The starting design is a 92-residue minibinder that lays its first and third helices against a DUF5675 domain-containing protein from Dyadobacter.

Target sequence: MEIKSKRILKGANSTLSRLRVNDKFFGYVLEDTDRGLIQGMPLAEIQRIKVPARTAIPTGRYRVDITWSNRFKRKMIILIGVPGFSGIRSHSGNTHQNTDGCLLTGFKSGTENGEFMVGDSRLASEALHKAVLAALTAGEEVWWTITQDYQ

Starting binder sequence: QVSEEDLSIEEQIEIELQELQEEGNEEMFQEMAEELSNPEKKSAFRRVYRKAKEKGNSSGISKLFAIYFEYAYSGLSAEEFLKKLEELLKKQ

Structure prediction before any mutation:
Amino acid sequence: MEIKSKRILKGANSTLSRLRVNDKFFGYVLEDTDRGLIQGMPLAEIQRIKVPARTAIPTGRYRVDITWSNRFKRKMIILIGVPGFSGIRSHSGNTHQNTDGCLLTGFKSGTENGEFMVGDSRLASEALHKAVLAALTAGEEVWWTITQDYQ
Amino acid sequence: QVSEEDLSIEEQIEIELQELQEEGNEEMFQEMAEELSNPEKKSAFRRVYRKAKEKGNSSGISKLFAIYFEYAYSGLSAEEFLKKLEELLKKQ
């Protein structure tokens, strides 16, 4: 399974992406500020640039798993091996204040107080979780690729 | 009725996002409908989308897409897919 998010709009505190799953449009992803991080960047450079809980993760290709979250008391999508970041999950939330470095999914996009947001996030997050769980249970690898194409 | 030169940056972004949303919904609908090779499923899917769009029911469109993804990726049966589409159509 190939999950792909393409960052299309860059804001001061938020970043909006189009989301595709196996080449099908699946909605949108909301992230924190894009500070130009890339997966191949030296760890020291990542640590120098990032602002804790307010930085979109490096662009790149990440293996996806579902693991228990002690914070949320449930099994959740996680991106594995994100350089300079730990506990990067995809879950529900509408604004950048809910992100904490994570990936928020939604079927709708918009703005609130001059920042990007996503809507129907619980419904989209549940749909993605079920799809990833089914793929992993069937023995498929799941990958999430993050790119950018700002206009 | 306002030119782009008269719009604030925030207003321009809002218009852009509305266009993005409409294009994304149409793209999702067309891709999903094409993959539903069965005429009965395709027809039911189109009716739900068209009615929800006509009524401006954006949450209904989101629910339709979630039902499709459950069918396509999460093991929802064809019988339950059609049942959920009928239920959603009645709620429009």

Helix 1 runs across the target's strands, resting the binder's Leu17, Leu20 and Met28 on largely nonpolar patches. Helix 3 sets the binder's Phe65 and Phe69 against target Phe107 and reaches a target helix at Lys130 and Ala131. All structures and binding changes described here come from a computational model, not from measurement.

Problem: Binder Ile13, in helix 1, only grazes target Thr111 and Phe116. Would trading the starting design for the Ile13Arg variant improve predicted binding?

Solution: Yes, an improvement, and this variant becomes the running best. Arg13 settles against target Phe116, although binder Leu20 loses touch with target Arg18. The longer side chain probably reaches the aromatic ring more easily.

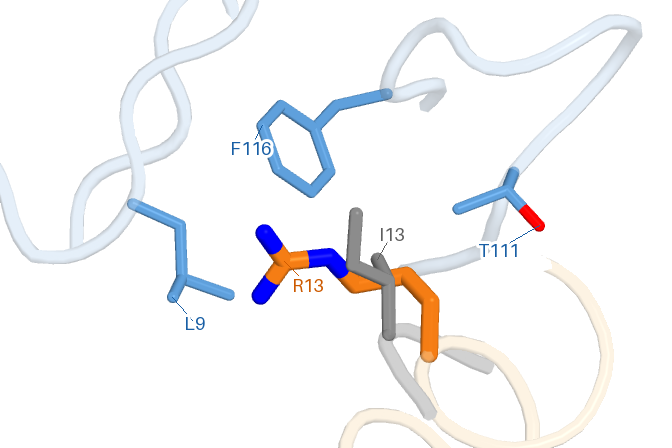
Ile13Arg is shown with the old side chain in gray, the new one in orange and target Leu9, Thr111 and Phe116 in blue. Throughout, dashed lines are the polar contacts of just the one model drawn; the text counts only contacts that most of the models share.

Problem: Binder Glu16, one turn along, brushes target Leu9. In predicted binding, is the Glu16Ile variant an improvement or a regression over the running best?

Solution: A regression, so Glu16 stays. Ile16 finds no lasting partner, and binder Leu20 comes away from target Ile8 and Tyr28. Isoleucine branches close to the backbone, which may unsettle how this helix sits.

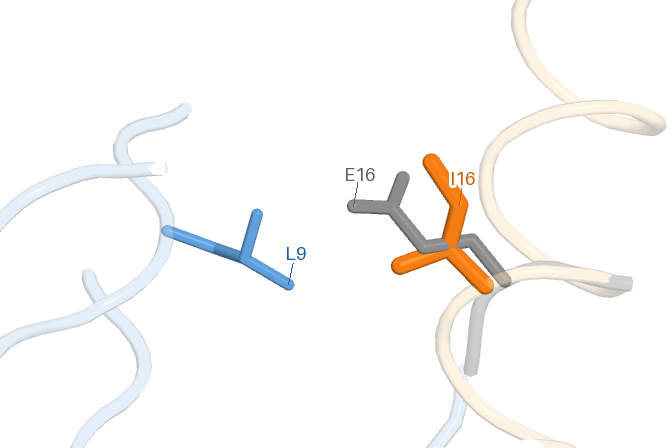
Glu16Ile is shown beside target Leu9.

Problem: Binder Leu17, in helix 1, lies against target Gly110, Thr111 and Phe116. Is modelled binding lower or higher after Leu17Ala?

Solution: Higher, and the swap is kept. Ala17 still meets target Gly110 and Phe116 and makes a backbone hydrogen bond to Ser109. Binder Glu10, Arg13 and Glu16 gain contact with target Gly114, Gly11 and Leu9, respectively, suggesting that a smaller side chain lets the helix lie closer.

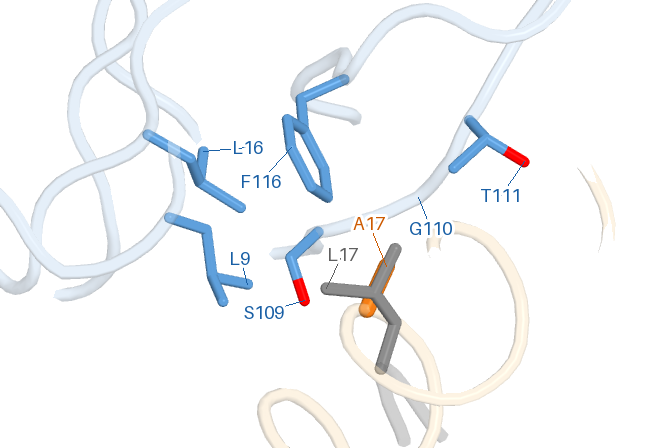
Leu17Ala is shown among target Leu9, Ser109, Gly110, Thr111 and Phe116.

Problem: Binder Glu70, in helix 3, forms a salt bridge with target Lys130. What does Glu70Asp do to predicted affinity?

Solution: It leaves it essentially unchanged, and the running best keeps Glu70. Asp70 makes the same salt bridge, presumably because the flexible lysine can accommodate a shorter acid.

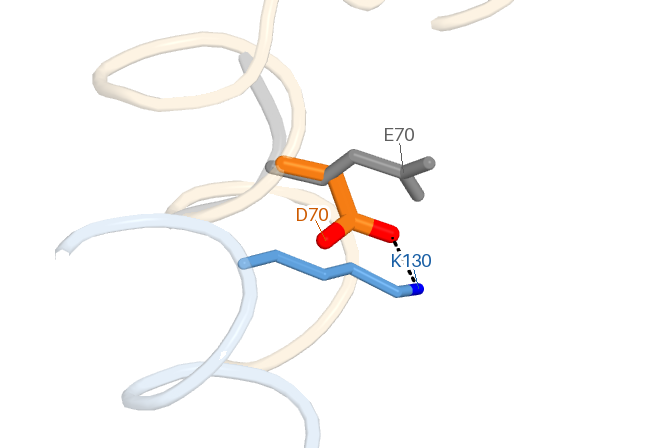
Glu70Asp is shown beside target Lys130.

Problem: Binder Tyr73, in helix 3, touches target Val21, Phe26 and Ala131 and hydrogen-bonds to the backbone of that valine. After Tyr73Phe, how well is the binder expected to bind?

Solution: Probably about as well as before, so Tyr73 remains. Phe73 gives up the hydrogen bond but keeps the packing and adds target Met1, Asn22 and Lys24. The wider contact may offset the missing hydroxyl.

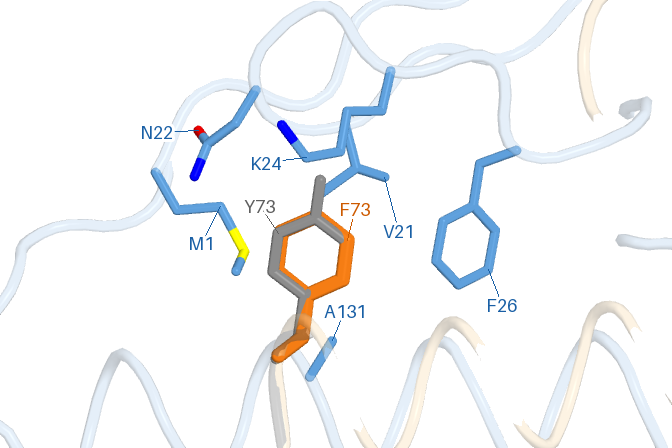
Tyr73Phe is shown among target Met1, Val21, Asn22, Lys24, Phe26 and Ala131.

Problem: Binder Met28, in helix 1, rests on target Phe25, Phe26 and Gly27. Would replacing the running best with the Met28Trp variant improve predicted binding?

Solution: No, a setback, and the swap is dropped. Trp28 holds only target Phe25, binder Glu27 leaves that ring, and binder Glu70 loses its salt bridge to target Lys130. A rigid indole probably follows this surface less well than flexible methionine.

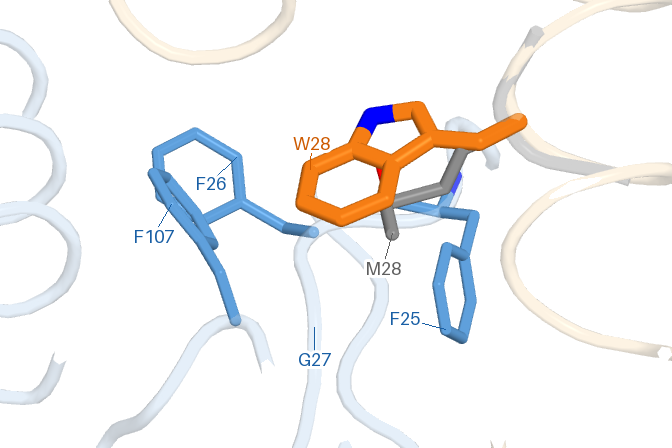
Met28Trp is shown with target Phe25, Phe26, Gly27 and Phe107.

Problem: Binder Phe69, in helix 3, nestles against target Phe26 and Phe107. In computed binding, is the Phe69Asp variant an improvement or a regression?

Solution: A large regression, so Phe69 stays. Asp69 has no stable contact with the target, binder Met28 leaves target Gly27, and the salt bridge to target Lys130 breaks. A short, charged side chain likely cannot replace a ring among aromatic neighbours.

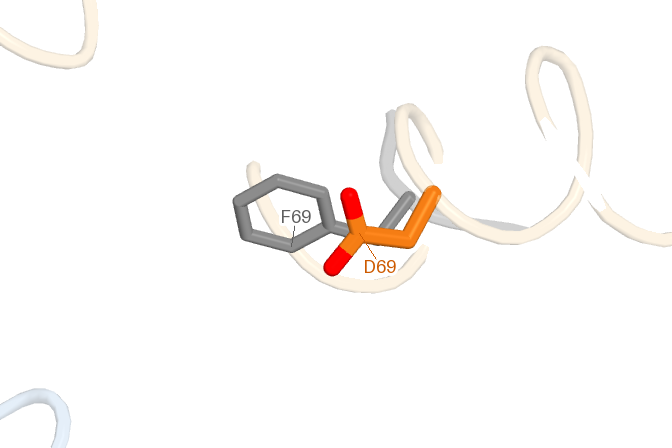
Phe69Asp is shown with the old binder laid onto the new pose and no target residue near enough to draw.

Problem: Binder Ser62, in helix 3, sits against target Phe107 and Asp120 and hydrogen-bonds to the latter. Is predicted binding lower or higher after Ser62Tyr?

Solution: Much lower, and Ser62 is retained. Tyr62 touches target Phe107, Lys108 and Asp120, but its position's hydrogen bond disappears, as does the one from binder Ser58 to target Lys108. Although binder Ala66 gains contact with target Leu123, the ring seems too large for this site.

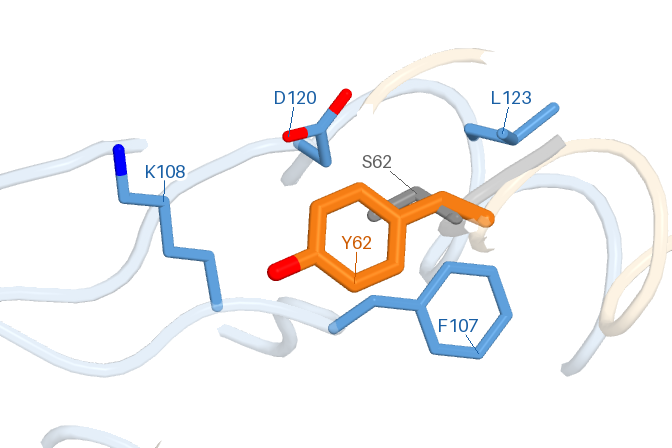
Ser62Tyr is shown with target Phe107, Lys108, Asp120 and Leu123.

Problem: Binder Met28 spans target Phe25, Phe26 and Gly27 in the running best. What does Met28Tyr do to modelled affinity?

Solution: It lowers it, so methionine stays. The new ring reaches target Phe25 and Phe26 but not Gly27. A salt bridge forms to target Arg18, while the one to Lys130 is lost, along with a backbone hydrogen bond from binder Gln21 to target Ser109. As with tryptophan, a stiff ring may displace its neighbours.

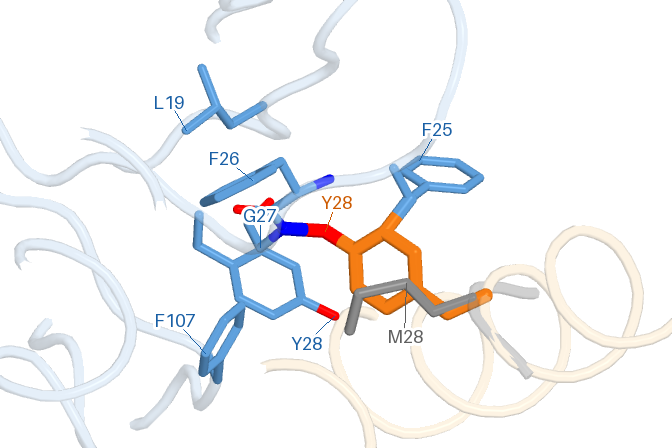
Binder Met28Tyr is shown with target Phe25, Phe26, Gly27 and Phe107.

Problem: Binder Ala66, within helix 3, makes only glancing contact with target Phe107 and Leu123. After Ala66Pro, how well is the binder expected to bind?

Solution: Probably far less well than before, and the variant is set aside. Pro66 leans on target Phe107 and helix 1 gains some contacts, but binder Ser58 loses its hydrogen bond to target Lys108. Proline lacks the backbone amide hydrogen that helices rely on, so it likely distorts helix 3.

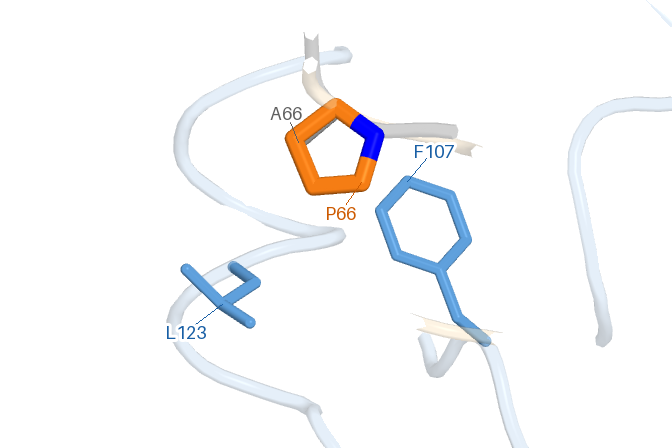
Ala66Pro is shown beside target Phe107 and Leu123.

Problem: Binder Ser74, in the loop after helix 3, touches target Lys130 and hydrogen-bonds to the backbone of target Ala131. Would moving to the Ser74Asn variant improve predicted binding?

Solution: No, a major setback, so Ser74 stays. Asn74 still meets the lysine but loses the hydrogen bond, and binder Tyr73 loses both its hydrogen bond to target Val21 and its contact with target Phe26. Serine's short reach may position this whole end of the helix.

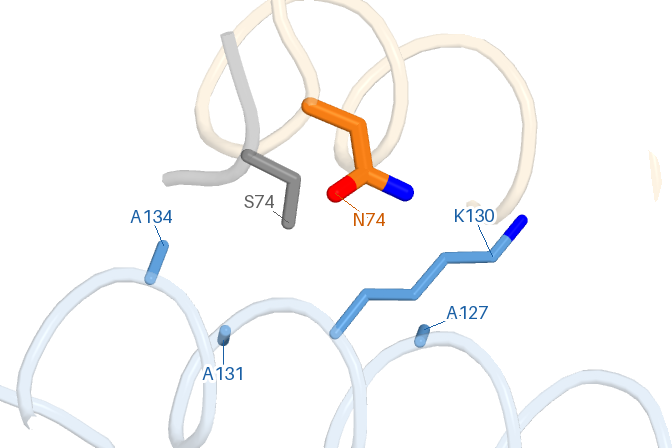
Ser74Asn is shown with target Ala127, Lys130, Ala131 and Ala134.

Problem: Binder Met32, in helix 1, has no consistent contact with the target. In modelled binding, is the Met32Asn variant an improvement or a regression?

Solution: An improvement, and Asn32 joins Arg13 and Ala17 in the running best. It hydrogen-bonds to the backbone of target Phe25, though binder Met28 slips off target Gly27. The gain plausibly comes from pairing a small amide with an available backbone group on the target strand.

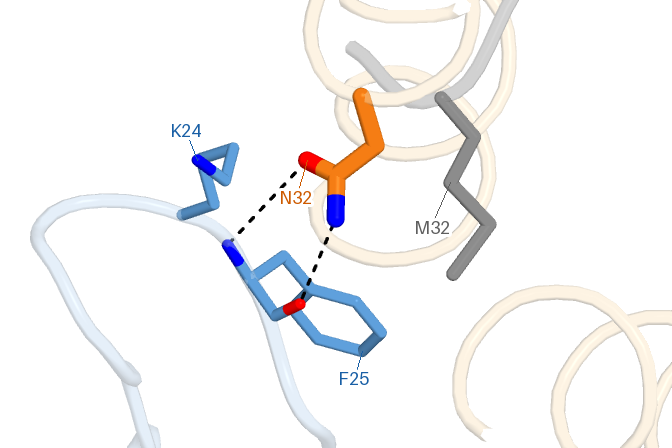
Met32Asn is shown beside target Lys24 and Phe25.

Problem: With Asn32 in place, binder Phe69 contacts target Phe25, Phe26 and Phe107. Is predicted binding lower or higher after Phe69Asp in this setting?

Solution: Much lower, and Phe69 is again retained. Of those rings, Asp69 touches only Phe26. Binder Tyr68 gains a hydrogen bond to target Lys24, while binder Ser74 leaves target Lys130. Similar outcomes in both settings suggest that this patch needs a large nonpolar partner.

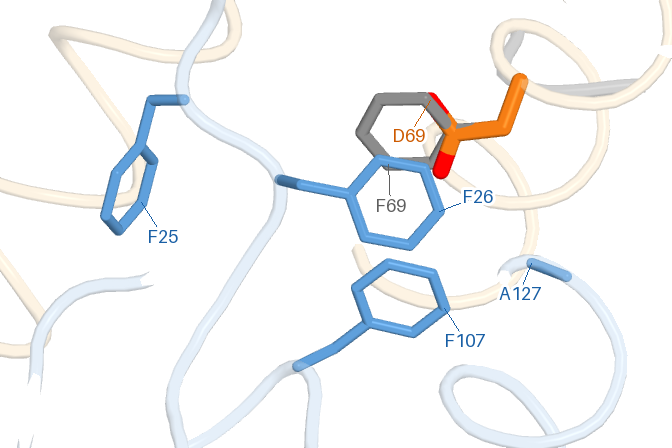
Phe69Asp is shown with target Phe25, Phe26, Phe107 and Ala127.

Problem: Binder Gln21, in helix 1, lies against target Lys108 and makes hydrogen bonds involving backbone atoms with target Tyr28 and Ser109. What does Gln21Asn do to computed affinity?

Solution: It lowers it, so Gln21 stays. Asn21 keeps the links to target Lys108 and Ser109 but loses the one to target Tyr28. Being one carbon shorter, it probably cannot seat this position against both strands.

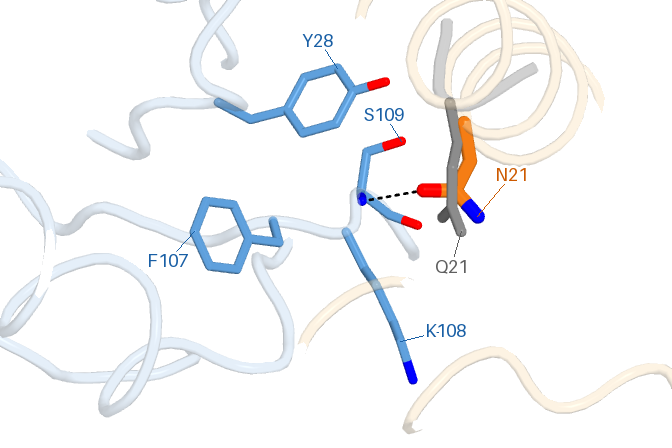
Gln21Asn is shown with target Tyr28, Phe107, Lys108 and Ser109.

Problem: Binder Ala17 touches target Gly110 and Phe116, with a backbone hydrogen bond to target Ser109. After Ala17Leu, how well is the binder expected to bind?

Solution: Probably less well than before, so alanine remains. Leu17 adds contact with target Leu9 and Thr111, but the hydrogen bond goes, and binder Glu10, Arg13 and Leu20 part from target Gly114, Gly11 and Leu16, respectively. This supports the idea that bulk here props the helix away.

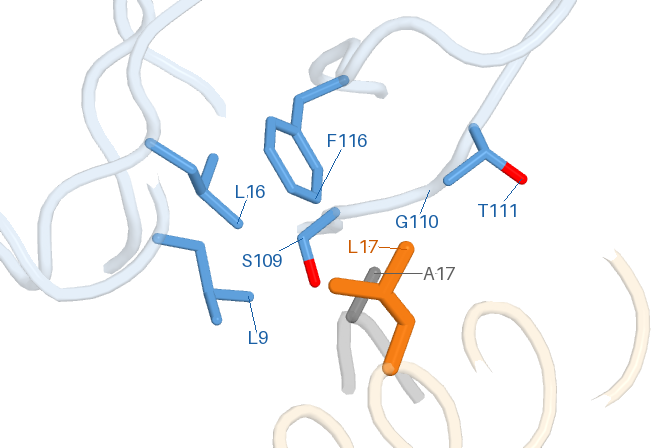
Ala17Leu is shown among target Leu9, Leu16, Ser109, Gly110, Thr111 and Phe116.

Problem: Binder Asn25, in helix 1, just skims target Tyr28. Would exchanging the running best for the Asn25Ile variant improve predicted binding?

Solution: No, a setback, and Asn25 stays. Ile25 touches the same tyrosine just as lightly, so the contacts do not explain the result.

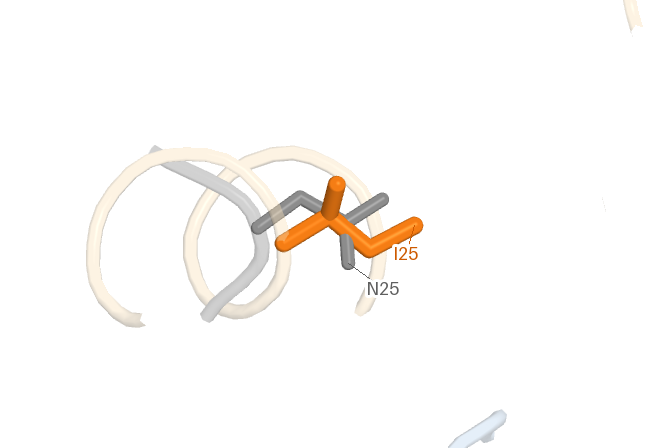
Asn25Ile is shown with no target residue near enough to draw.

Problem: Binder Ser62 still rests against target Phe107 and Asp120, hydrogen-bonding to the aspartate. In predicted binding, is the Ser62Gln variant an improvement or a regression?

Solution: A large regression, so serine stays. Gln62 contacts target Phe107, Lys108 and Asp120 without forming the hydrogen bond. Like tyrosine, it is probably too long to place its polar group where serine does.

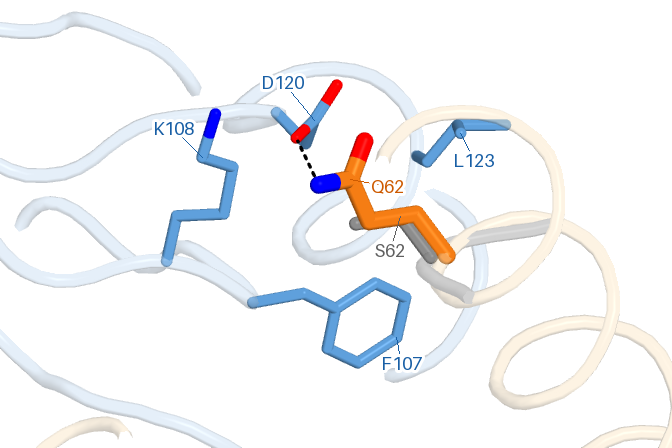
Ser62Gln is shown with target Phe107, Lys108, Asp120 and Leu123.

The best design overall carries Ile13Arg, Leu17Ala and Met32Asn. It is predicted to bind far better than the starting design, and its interface is modelled with confidence.

Final binder sequence: QVSEEDLSIEEQREIEAQELQEEGNEEMFQENAEELSNPEKKSAFRRVYRKAKEKGNSSGISKLFAIYFEYAYSGLSAEEFLKKLEELLKKQ

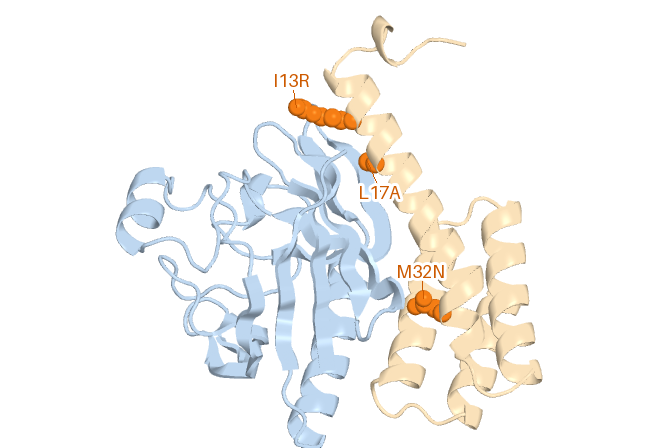
The final complex is shown with the target in pale blue, the binder in pale orange and the side chains that differ from the start as orange spheres.

Along binder helix 1, the predictions favor a close fit to the target's strands: arginine at 13 against target Phe116, a small alanine at 17 over target Gly110, and flexible methionine at 28 against target Phe25. They also favor amides of suitable length, with glutamine at 21 linking target Tyr28 and Ser109, and asparagine at 32 reaching the backbone of target Phe25.

In and just beyond helix 3, they favor phenylalanine at 69 among target Phe25, Phe26 and Phe107, and serines at 62 and 74 that hydrogen-bond to target Asp120 and Ala131. Either acid serves at binder position 70, and either tyrosine or phenylalanine at 73.

The binder swaps with the largest predicted costs are aspartate at 69, proline at 66 and longer side chains at 62 or 74. The predictions also count against leucine at 17, aromatic rings at 28, a shorter amide at 21 and isoleucine at 16 or 25. Against this target, a bigger side chain that touches more is often a poor trade in the model when it costs a well-placed hydrogen bond.